# Predicted effects of substitutions in a 74-residue minibinder against bacterial RuvC

## Sequences and site

The target was the crossover junction endodeoxyribonuclease RuvC from bacteria, an enzyme that cuts Holliday junctions during DNA recombination.

Target sequence: MGMPFPGFERRMLILGIDPGSSSTGFGLVRNDGRNLVHVHHAQVSLAAKKTTSQKLARLYAATMEILREFQPEQAAVEGIFYGHNVKSMIVLGQARGAAMVAVANYGLEIAEYPPSVVKQAVVGYGKATKEQVQQMVAVVLNQRKIAGEHAADALAVAICHHHHQQLRHWEAKVKPL

Starting binder sequence: MSERERLEARFDRAERALFRDFRRAGEVTPETRRLARAVRAAYRAYLAANPDLPRGLPLFLFDRDGNPYIGPLD

This is the structural model for those sequences.
Amino acid sequence: MGMPFPGFERRMLILGIDPGSSSTGFGLVRNDGRNLVHVHHAQVSLAAKKTTSQKLARLYAATMEILREFQPEQAAVEGIFYGHNVKSMIVLGQARGAAMVAVANYGLEIAEYPPSVVKQAVVGYGKATKEQVQQMVAVVLNQRKIAGEHAADALAVAICHHHHQQLRHWEAKVKPL
Amino acid sequence: MSERERLEARFDRAERALFRDFRRAGEVTPETRRLARAVRAAYRAYLAANPDLPRGLPLFLFDRDGNPYIGPLD
Repeated sequence: MGMPFPGFERRMLILGIDPGSSSTGFGLVRNDGRNLVHVHHAQVSLAAKKTTSQKLARLYAATMEILREFQPEQAAVEGIFYGHNVKSMIVLGQARGAAMVAVANYGLEIAEYPPSVVKQAVVGYGKATKEQVQQMVAVVLNQRKIAGEHAADALAVAICHHHHQQLRHWEAKVKPL
Repeated sequence: MSERERLEARFDRAERALFRDFRRAGEVTPETRRLARAVRAAYRAYLAANPDLPRGLPLFLFDRDGNPYIGPLD
């Protein structure tokens, strides 16, 4: 009885975000039929800002600039790794919050993916090194060089989101009600 | 070395060969696609030896022809 849903994940422009305290990465990929296509990547330094609130305002503005320019249909962010360094977790949480508010104000829901999930999706190992992730991102997107580790990680998040959307679509077609 | 560890090492070697070729060539070439098919084969063997991995997550980055990124592993 159910009809296929037109426009479902096809030709979707996906924004990946890797927020950080010193810099933030943005990565844009599009589904072009059977392949993911690189559209854009950027790394924005927050180091010139003196205060936390100034850094967060810059991050919000940079995220909004990307959203307005490229008008993605979906957005994703990397989740925080839980550790013993509370100060680092607070700083990362603040950065994520600023980016997430920009995405919400633009009108998009945002997906979150733990670092191990991103690594698994891009390289096949949850314990892959960041270097392996960056190398595979370059191969998958056919990009000779991706300047900025945060930009490469943001592209990895976008790839991961695409994979999970395809997987959910596949599982929904197979699982009965 | 266990069979699981051997298959993981084989998969790791296949990926490293792919990375080395791409770095040398600067773009995806027929050799890149051949190496991607080898990565696909090694990954299938690795997954078969690791049934506890999430079934729905192991997406594959290359199709049967070695083209970058085509949905789920068949």

All structures and binding effects reported here were computed, and none was measured in a laboratory.

The modelled site on RuvC was largely helical. It comprised a stretch around Q120 to V123, a second from Q132 to R144, and a third from I159 to V174, with R34, N35 and L36 at one edge and G124 and Y125 at another. The binder met it with one face of its first helix (E8 to F22), with Y43 on its second helix, and with a long C-terminal loop (L57 to P72). Most contacts were nonpolar, framed by a few polar ones, including a salt bridge from binder D63 to target R34.

## 1. L18->W

L18 sat mid-way along the binder's first helix, its side chain against target M136 and V139. The substitution exchanged it for a much larger aromatic residue. L18->W was predicted to render the binder far less potent at binding the target. The model no longer placed residue 18 with confidence, so no new contacts could be read. The bulk of tryptophan was probably too much for a space that leucine had filled. The starting design remained the running best.

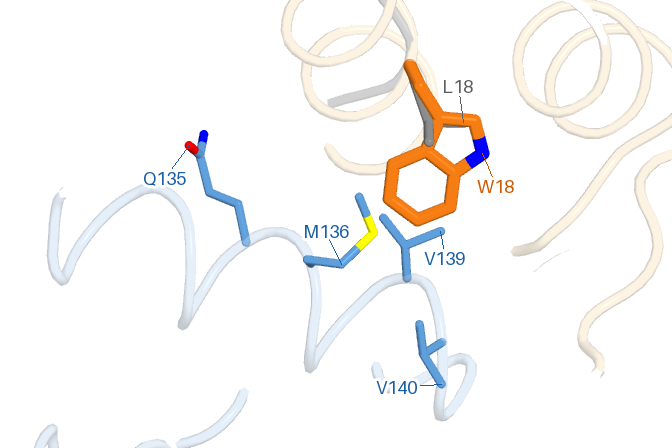
L18->W laid onto the earlier design's pose, with the old side chain in gray, the new one in orange and target residues Q135, M136, V139 and V140 in blue. The close-ups each come from a single predicted structure, whose polar contacts are dashed; the text goes by what most predictions agree on, which may be fewer bonds.

## 2. F19->H

F19, the next residue on the helix, lay against target Q132, Q135 and M136. Histidine kept a ring but made it smaller and more polar. The interaction made by the F19->H variant was predicted to lose a great deal of strength against the running best. Residue 19 had no reliable placement in the model. Histidine's greater polarity likely suited the contact with M136 poorly. The starting design was kept.

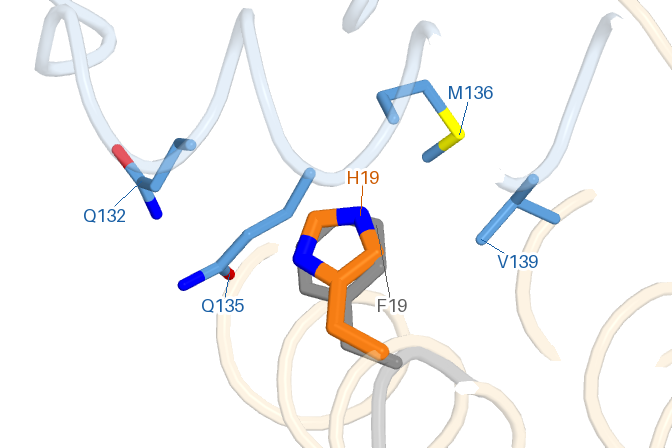
F19->H beside target residues Q132, Q135, M136 and V139.

## 3. L18->K

This substitution returned to L18 and its contacts with target M136 and V139, this time introducing a long, positively charged side chain. Relative to the running best, L18->K was predicted to make the binder a far poorer binder of the target. Again the pose at residue 18 was not dependable. A charge facing two nonpolar side chains is a plausible cause. The running best was unchanged.

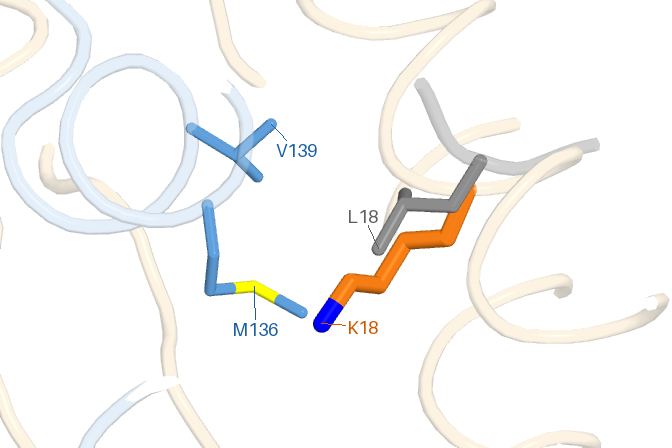
L18->K laid onto the earlier design's pose, near target residues M136 and V139.

## 4. Y43->T, D63->L and I70->L

Three substitutions were combined. Y43, on the second helix, hydrogen-bonded to target Q120 and lay against G124; D63, in the C-terminal loop, formed the salt bridge with target R34; I70, further along that loop, made only slight contact with R34. Together they were predicted to render the binder far less potent at binding the target. None of the three new residues was confidently placed. Loss of the negative charge opposite R34 may have contributed, but the combination does not isolate it. The starting design stayed in place.

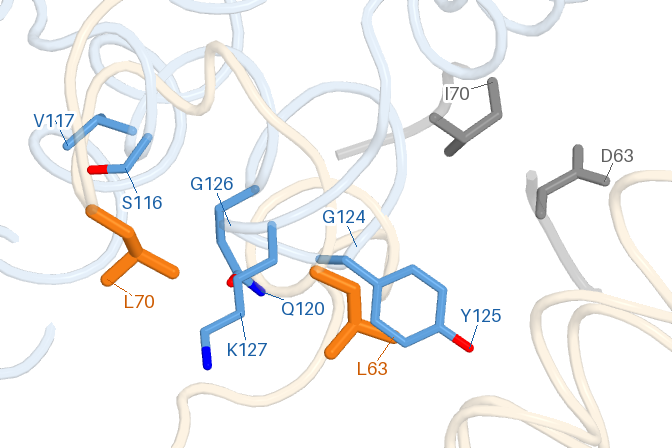
I70->L and D63->L laid onto the earlier design's pose, with target residues S116, V117, Q120, G124, Y125, G126 and K127.

## 5. F19->Y, F22->M and L61->Y

F19 touched target Q132, Q135 and M136. F22, one turn further along the helix, covered A138, V139, N142 and Q143. L61, in the loop, met V122, M136, V140 and H163. The interaction made by this triple variant was predicted to lose much of its strength against the running best. The model gave no trustworthy position for any of the three. Two of the changes added a hydroxyl group to largely nonpolar contacts, which may have been unfavorable, though the contributions cannot be separated. The mutant was not carried forward.

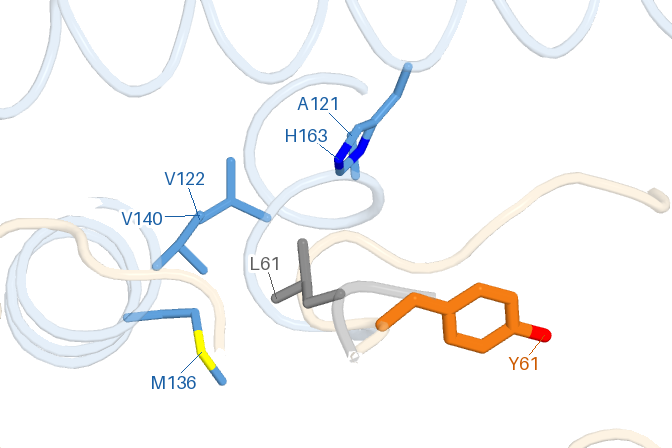
L61->Y laid onto the earlier design's pose, near target residues A121, V122, M136, V140 and H163.

## 6. L57->I

L57 opened the C-terminal loop's contact with the target, resting on Q120. Isoleucine has the same size and nonpolar character but branches closer to the backbone. Relative to the running best, L57->I was predicted to make the binder a better binder of the target. I57 now lay against target W170, E171 and V174 instead of Q120. The gain probably reflected this larger, more nonpolar set of neighbors. The L57->I design became the running best.

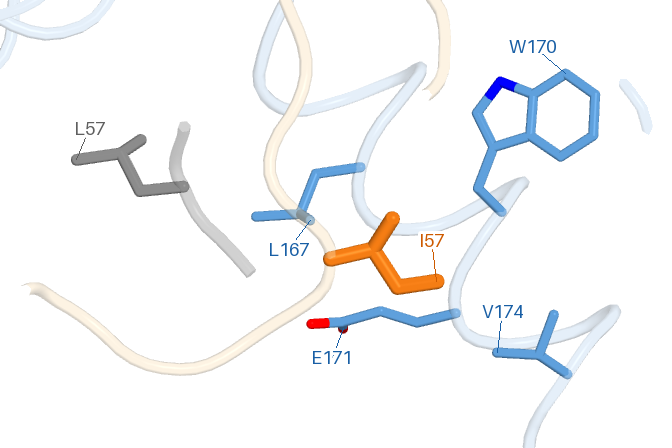
L57->I with the old binder laid onto the new pose, near target residues L167, W170, E171 and V174.

## 7. E8->R, E15->A and Y69->P

In the new running best, E8 near the start of the first helix formed a salt bridge with target K127. E15 lay against V123 and M136, and Y69, in the loop, against R34. Together the three substitutions were predicted to render the binder far less potent at binding the target. No confident placement was obtained for any of them. Arginine at position 8 would have put like charges near each other, a possible but unisolated cause. The L57->I design was retained.

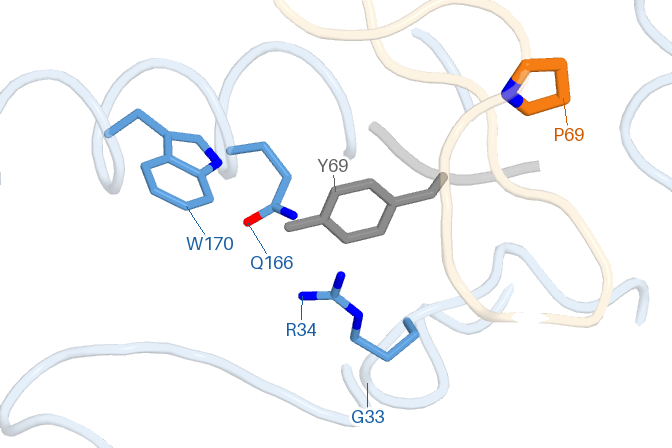
Y69->P laid onto the earlier design's pose, near target residues G33, R34, Q166 and W170.

## 8. E8->F, E15->A and I57->G

E8 again began with its salt bridge to target K127, E15 with its contacts to V123 and M136, and I57 with W170, E171 and V174. The interaction made by this variant was predicted to lose much of its strength against the running best. F8 lay against Y125, A15 had no steady partner, and G57 only grazed H163. Binder F62 lost V140, and the backbone hydrogen bond from I70 to Q166 disappeared. The smaller residues at 15 and 57 likely left contacts unfilled. The running best did not change.

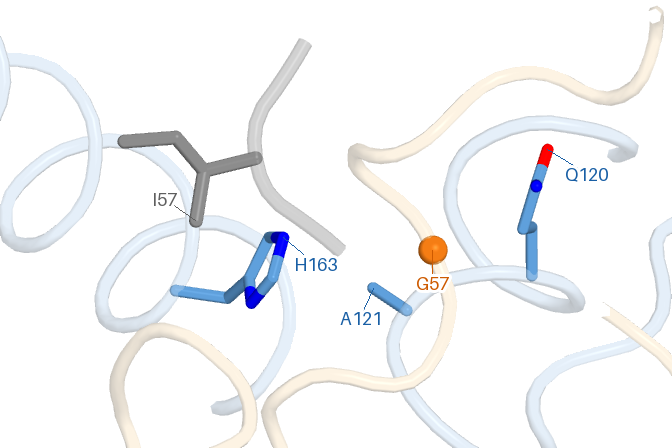
I57->G with the old binder laid onto the new pose, near target residues Q120, A121 and H163.

## 9. N67->L, P68->F and P72->M

All three positions lay in the C-terminal loop. N67 made slight contact with target N35, P68 rested on V140, and P72 on W170. Relative to the running best, the combination was predicted to make a far poorer binder of the target. The model could not settle any of the new side chains. Phenylalanine is much larger than proline and may not have fitted beside V140, but the three effects were not separated. The L57->I design was kept.

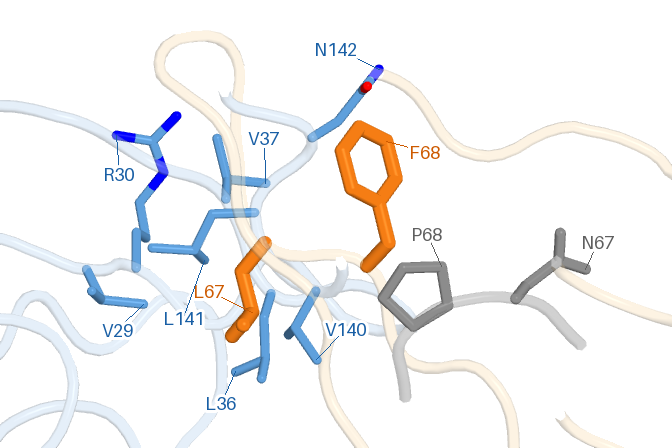
P68->F and N67->L laid onto the earlier design's pose, with target residues V29, R30, L36, V37, V140, L141 and N142.

## 10. D12->E, I57->L and L59->I

D12, on the first helix, hydrogen-bonded to target Y125 and Q132. I57 touched W170, E171 and V174, and L59 touched H163, Q166 and L167. These conservative substitutions together were predicted to render the binder far less potent at binding the target. E12 kept contact with Y125 but lost its hydrogen bonds. L57 and I59 made only marginal contacts, with Q120 and L167 and with A121 and H163, respectively. P58 gained L167, while I70 lost its backbone hydrogen bond to Q166. The thinner nonpolar contact in the loop probably mattered, although no single change can be blamed. The running best stood.

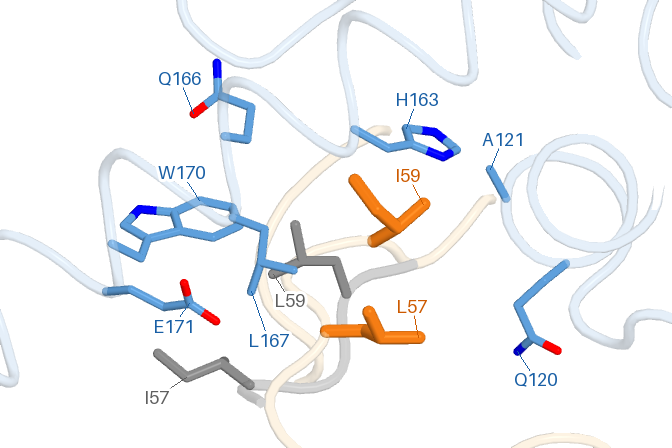
L59->I and I57->L near target residues Q120, A121, H163, Q166, L167, W170 and E171.

## 11. P68->A

P68 was changed alone, from a proline resting on target V140 to a smaller alanine. The interaction made by the P68->A variant was predicted to lose much of its strength against the running best. Residue 68 was no longer placed reliably. Alanine offers less nonpolar surface to V140, which may explain part of the loss. The mutant was set aside.

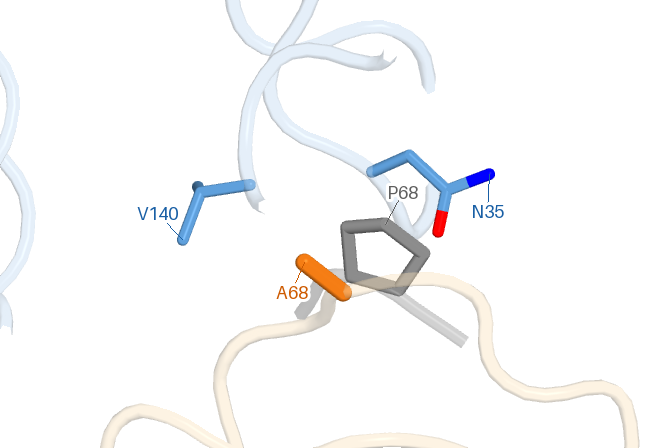
P68->A near target residues N35 and V140.

## 12. Y69->V

Y69 lay against target R34. Valine removed both the aromatic ring and the hydroxyl group. Relative to the running best, Y69->V was predicted to make the binder a far poorer binder of the target. V69 only brushed R34 and N35. Binder R23 gained a hydrogen bond to Q135, but I70 lost its backbone hydrogen bond to Q166. Valine was probably too small to replace tyrosine's contact with the arginine. The L57->I design remained the reference.

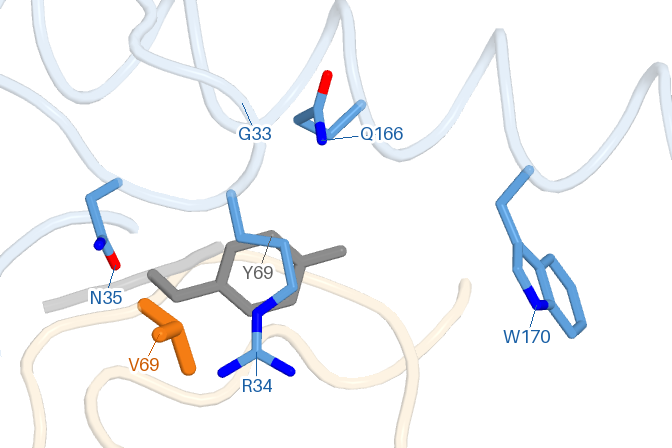
Y69->V near target residues G33, R34, N35, Q166 and W170.

## 13. F22->L, L61->F and Y69->T

F22 covered target A138, V139, N142, Q143 and R144; L61 met V122 and V140; Y69 lay on R34. The combination was predicted to render the binder far less potent at binding the target. None of the three replacements had a dependable pose. Threonine, like valine, is much smaller than tyrosine, so reduced contact at R34 may have played a part. The running best was unaltered.

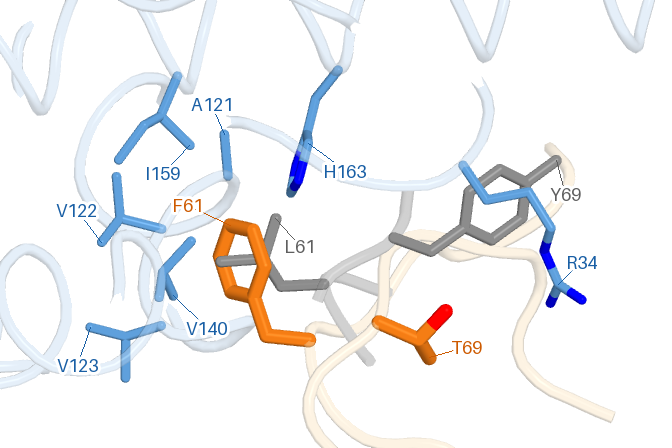
L61->F and Y69->T near target residues R34, A121, V122, V123, V140, I159 and H163.

## 14. E15->Q, F22->Q and Y69->T

E15 touched target V123 and M136, F22 the A138 to R144 stretch, and Y69 R34. The interaction made by this variant was predicted to lose much of its strength against the running best. The model left all three positions unresolved. Replacing the phenylalanine with polar glutamine probably weakened nonpolar contact with A138 and V139, but its share of the loss is unknown. The mutant was not adopted.

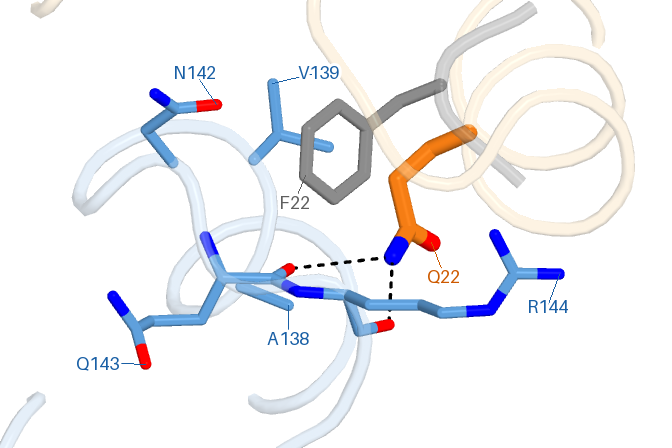
F22->Q near target residues A138, V139, N142, Q143 and R144.

## 15. E8->I, L18->I and F22->Y

All three substitutions fell on the first helix, where E8 bridged to target K127, L18 lay against M136 and V139, and F22 covered A138 through R144. Relative to the running best, the combination was predicted to make a far poorer binder of the target. No new side chain was confidently positioned. E8->I removed the charge that had paired with K127, one possible contributor among three. The L57->I design was carried on.

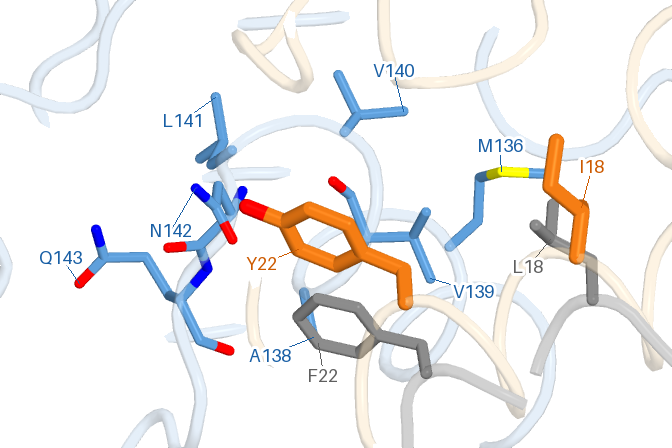
F22->Y and L18->I laid onto the earlier design's pose, with target residues M136, A138, V139, V140, L141, N142 and Q143.

## 16. E15->L, P58->V and I70->F

E15 touched target V123 and M136. P58, in the loop, had no steady contact. I70 lay against L36, H162, H163 and Q166, with a backbone hydrogen bond to Q166. Together the substitutions were predicted to render the binder more potent at binding the target. L15 kept V123 but not M136, and V58 still touched nothing steadily. F70 kept its neighbors and added I159, though the backbone hydrogen bond was gone. E8 now lay against Y125 and F19 gained V139, while F22 lost R144. Greater nonpolar contact around residue 70 is a likely contributor, but the credit cannot be divided. This design became the running best.

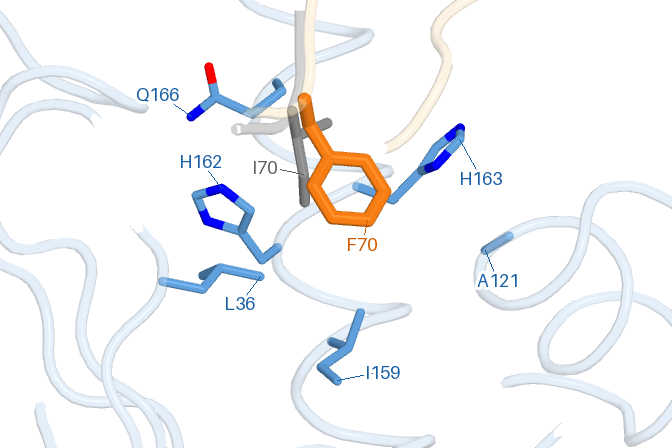
I70->F near target residues L36, A121, I159, H162, H163 and Q166.

## 17. P68->A

The earlier P68 substitution was repeated in the new running best, where the proline still rested on target V140. The interaction made by the P68->A variant was predicted to lose much of its strength against the running best. As before, residue 68 had no confident placement. The smaller side chain again offers a reasonable, partial explanation. The running best was retained.

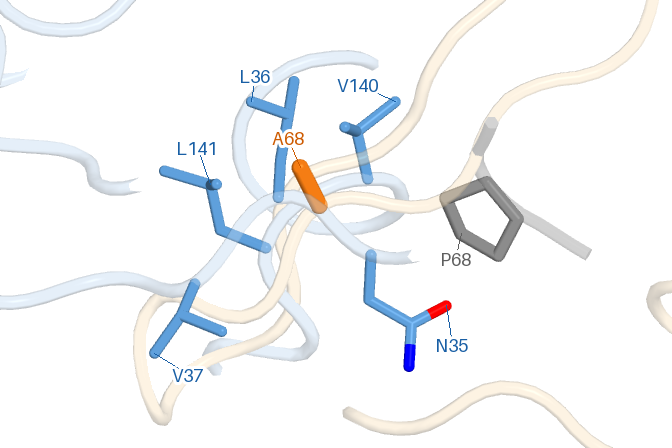
P68->A laid onto the earlier design's pose, near target residues N35, L36, V37, V140 and L141.

## 18. E27->R

E27, in the loop after the first helix, made only slight contact with target N142. Arginine reversed its charge. Relative to the running best, E27->R was predicted to make an equivalent binder of the target. R27 touched N142 just as lightly, and F70 lost its contact with Q166. With so little contact at position 27, the charge probably had little to act on. The running best was left as it was.

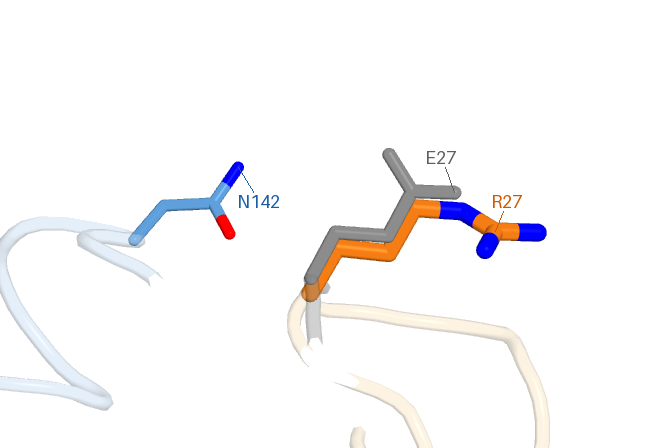
E27->R near target residue N142.

## Final design

The overall best design carried L57->I, E15->L, P58->V and I70->F, and was predicted to bind far better than the starting design.

Final binder sequence: MSERERLEARFDRALRALFRDFRRAGEVTPETRRLARAVRAAYRAYLAANPDLPRGIVLFLFDRDGNPYFGPLD

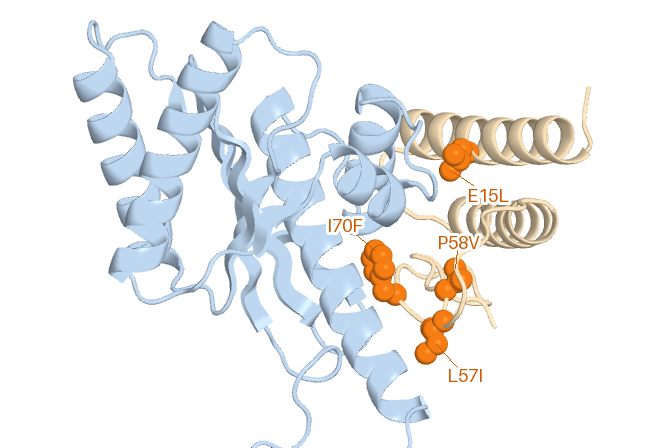
The whole final complex, with the target in pale blue, the binder in pale orange and the side chains that differ from the start as orange spheres.

## What this target wants from a binder

The predictions favor a nonpolar first helix set against M136 and V139 of RuvC. Leucine suited position 18, where tryptophan and lysine each failed alone, and phenylalanine suited position 19, where histidine failed alone. Phenylalanine at 22 is also the safer choice, although its replacements were tried only in combinations.

In the C-terminal loop, isoleucine at 57 was favored for its reach to W170, E171 and V174, the clearest single gain. Proline at 68 should be kept against V140, since alanine was predicted to be costly in two backgrounds. Tyrosine at 69 should be kept against R34, since valine alone was costly. Phenylalanine at 70, near L36, I159 and H163, and leucine at 15, near V123, belonged to a favorable combination, so their separate worth is unproven.

Polar partners deserve care. D12 with Y125 and Q132, Y43 with Q120 and G124, and D63 near R34 are best left alone, though only combined changes tested them. The main things to avoid are charge or excess bulk facing M136 and V139, and shrinking the loop side chains that cover V140 and R34. Position 27, at the margin, appeared free to vary, at least between glutamate and arginine.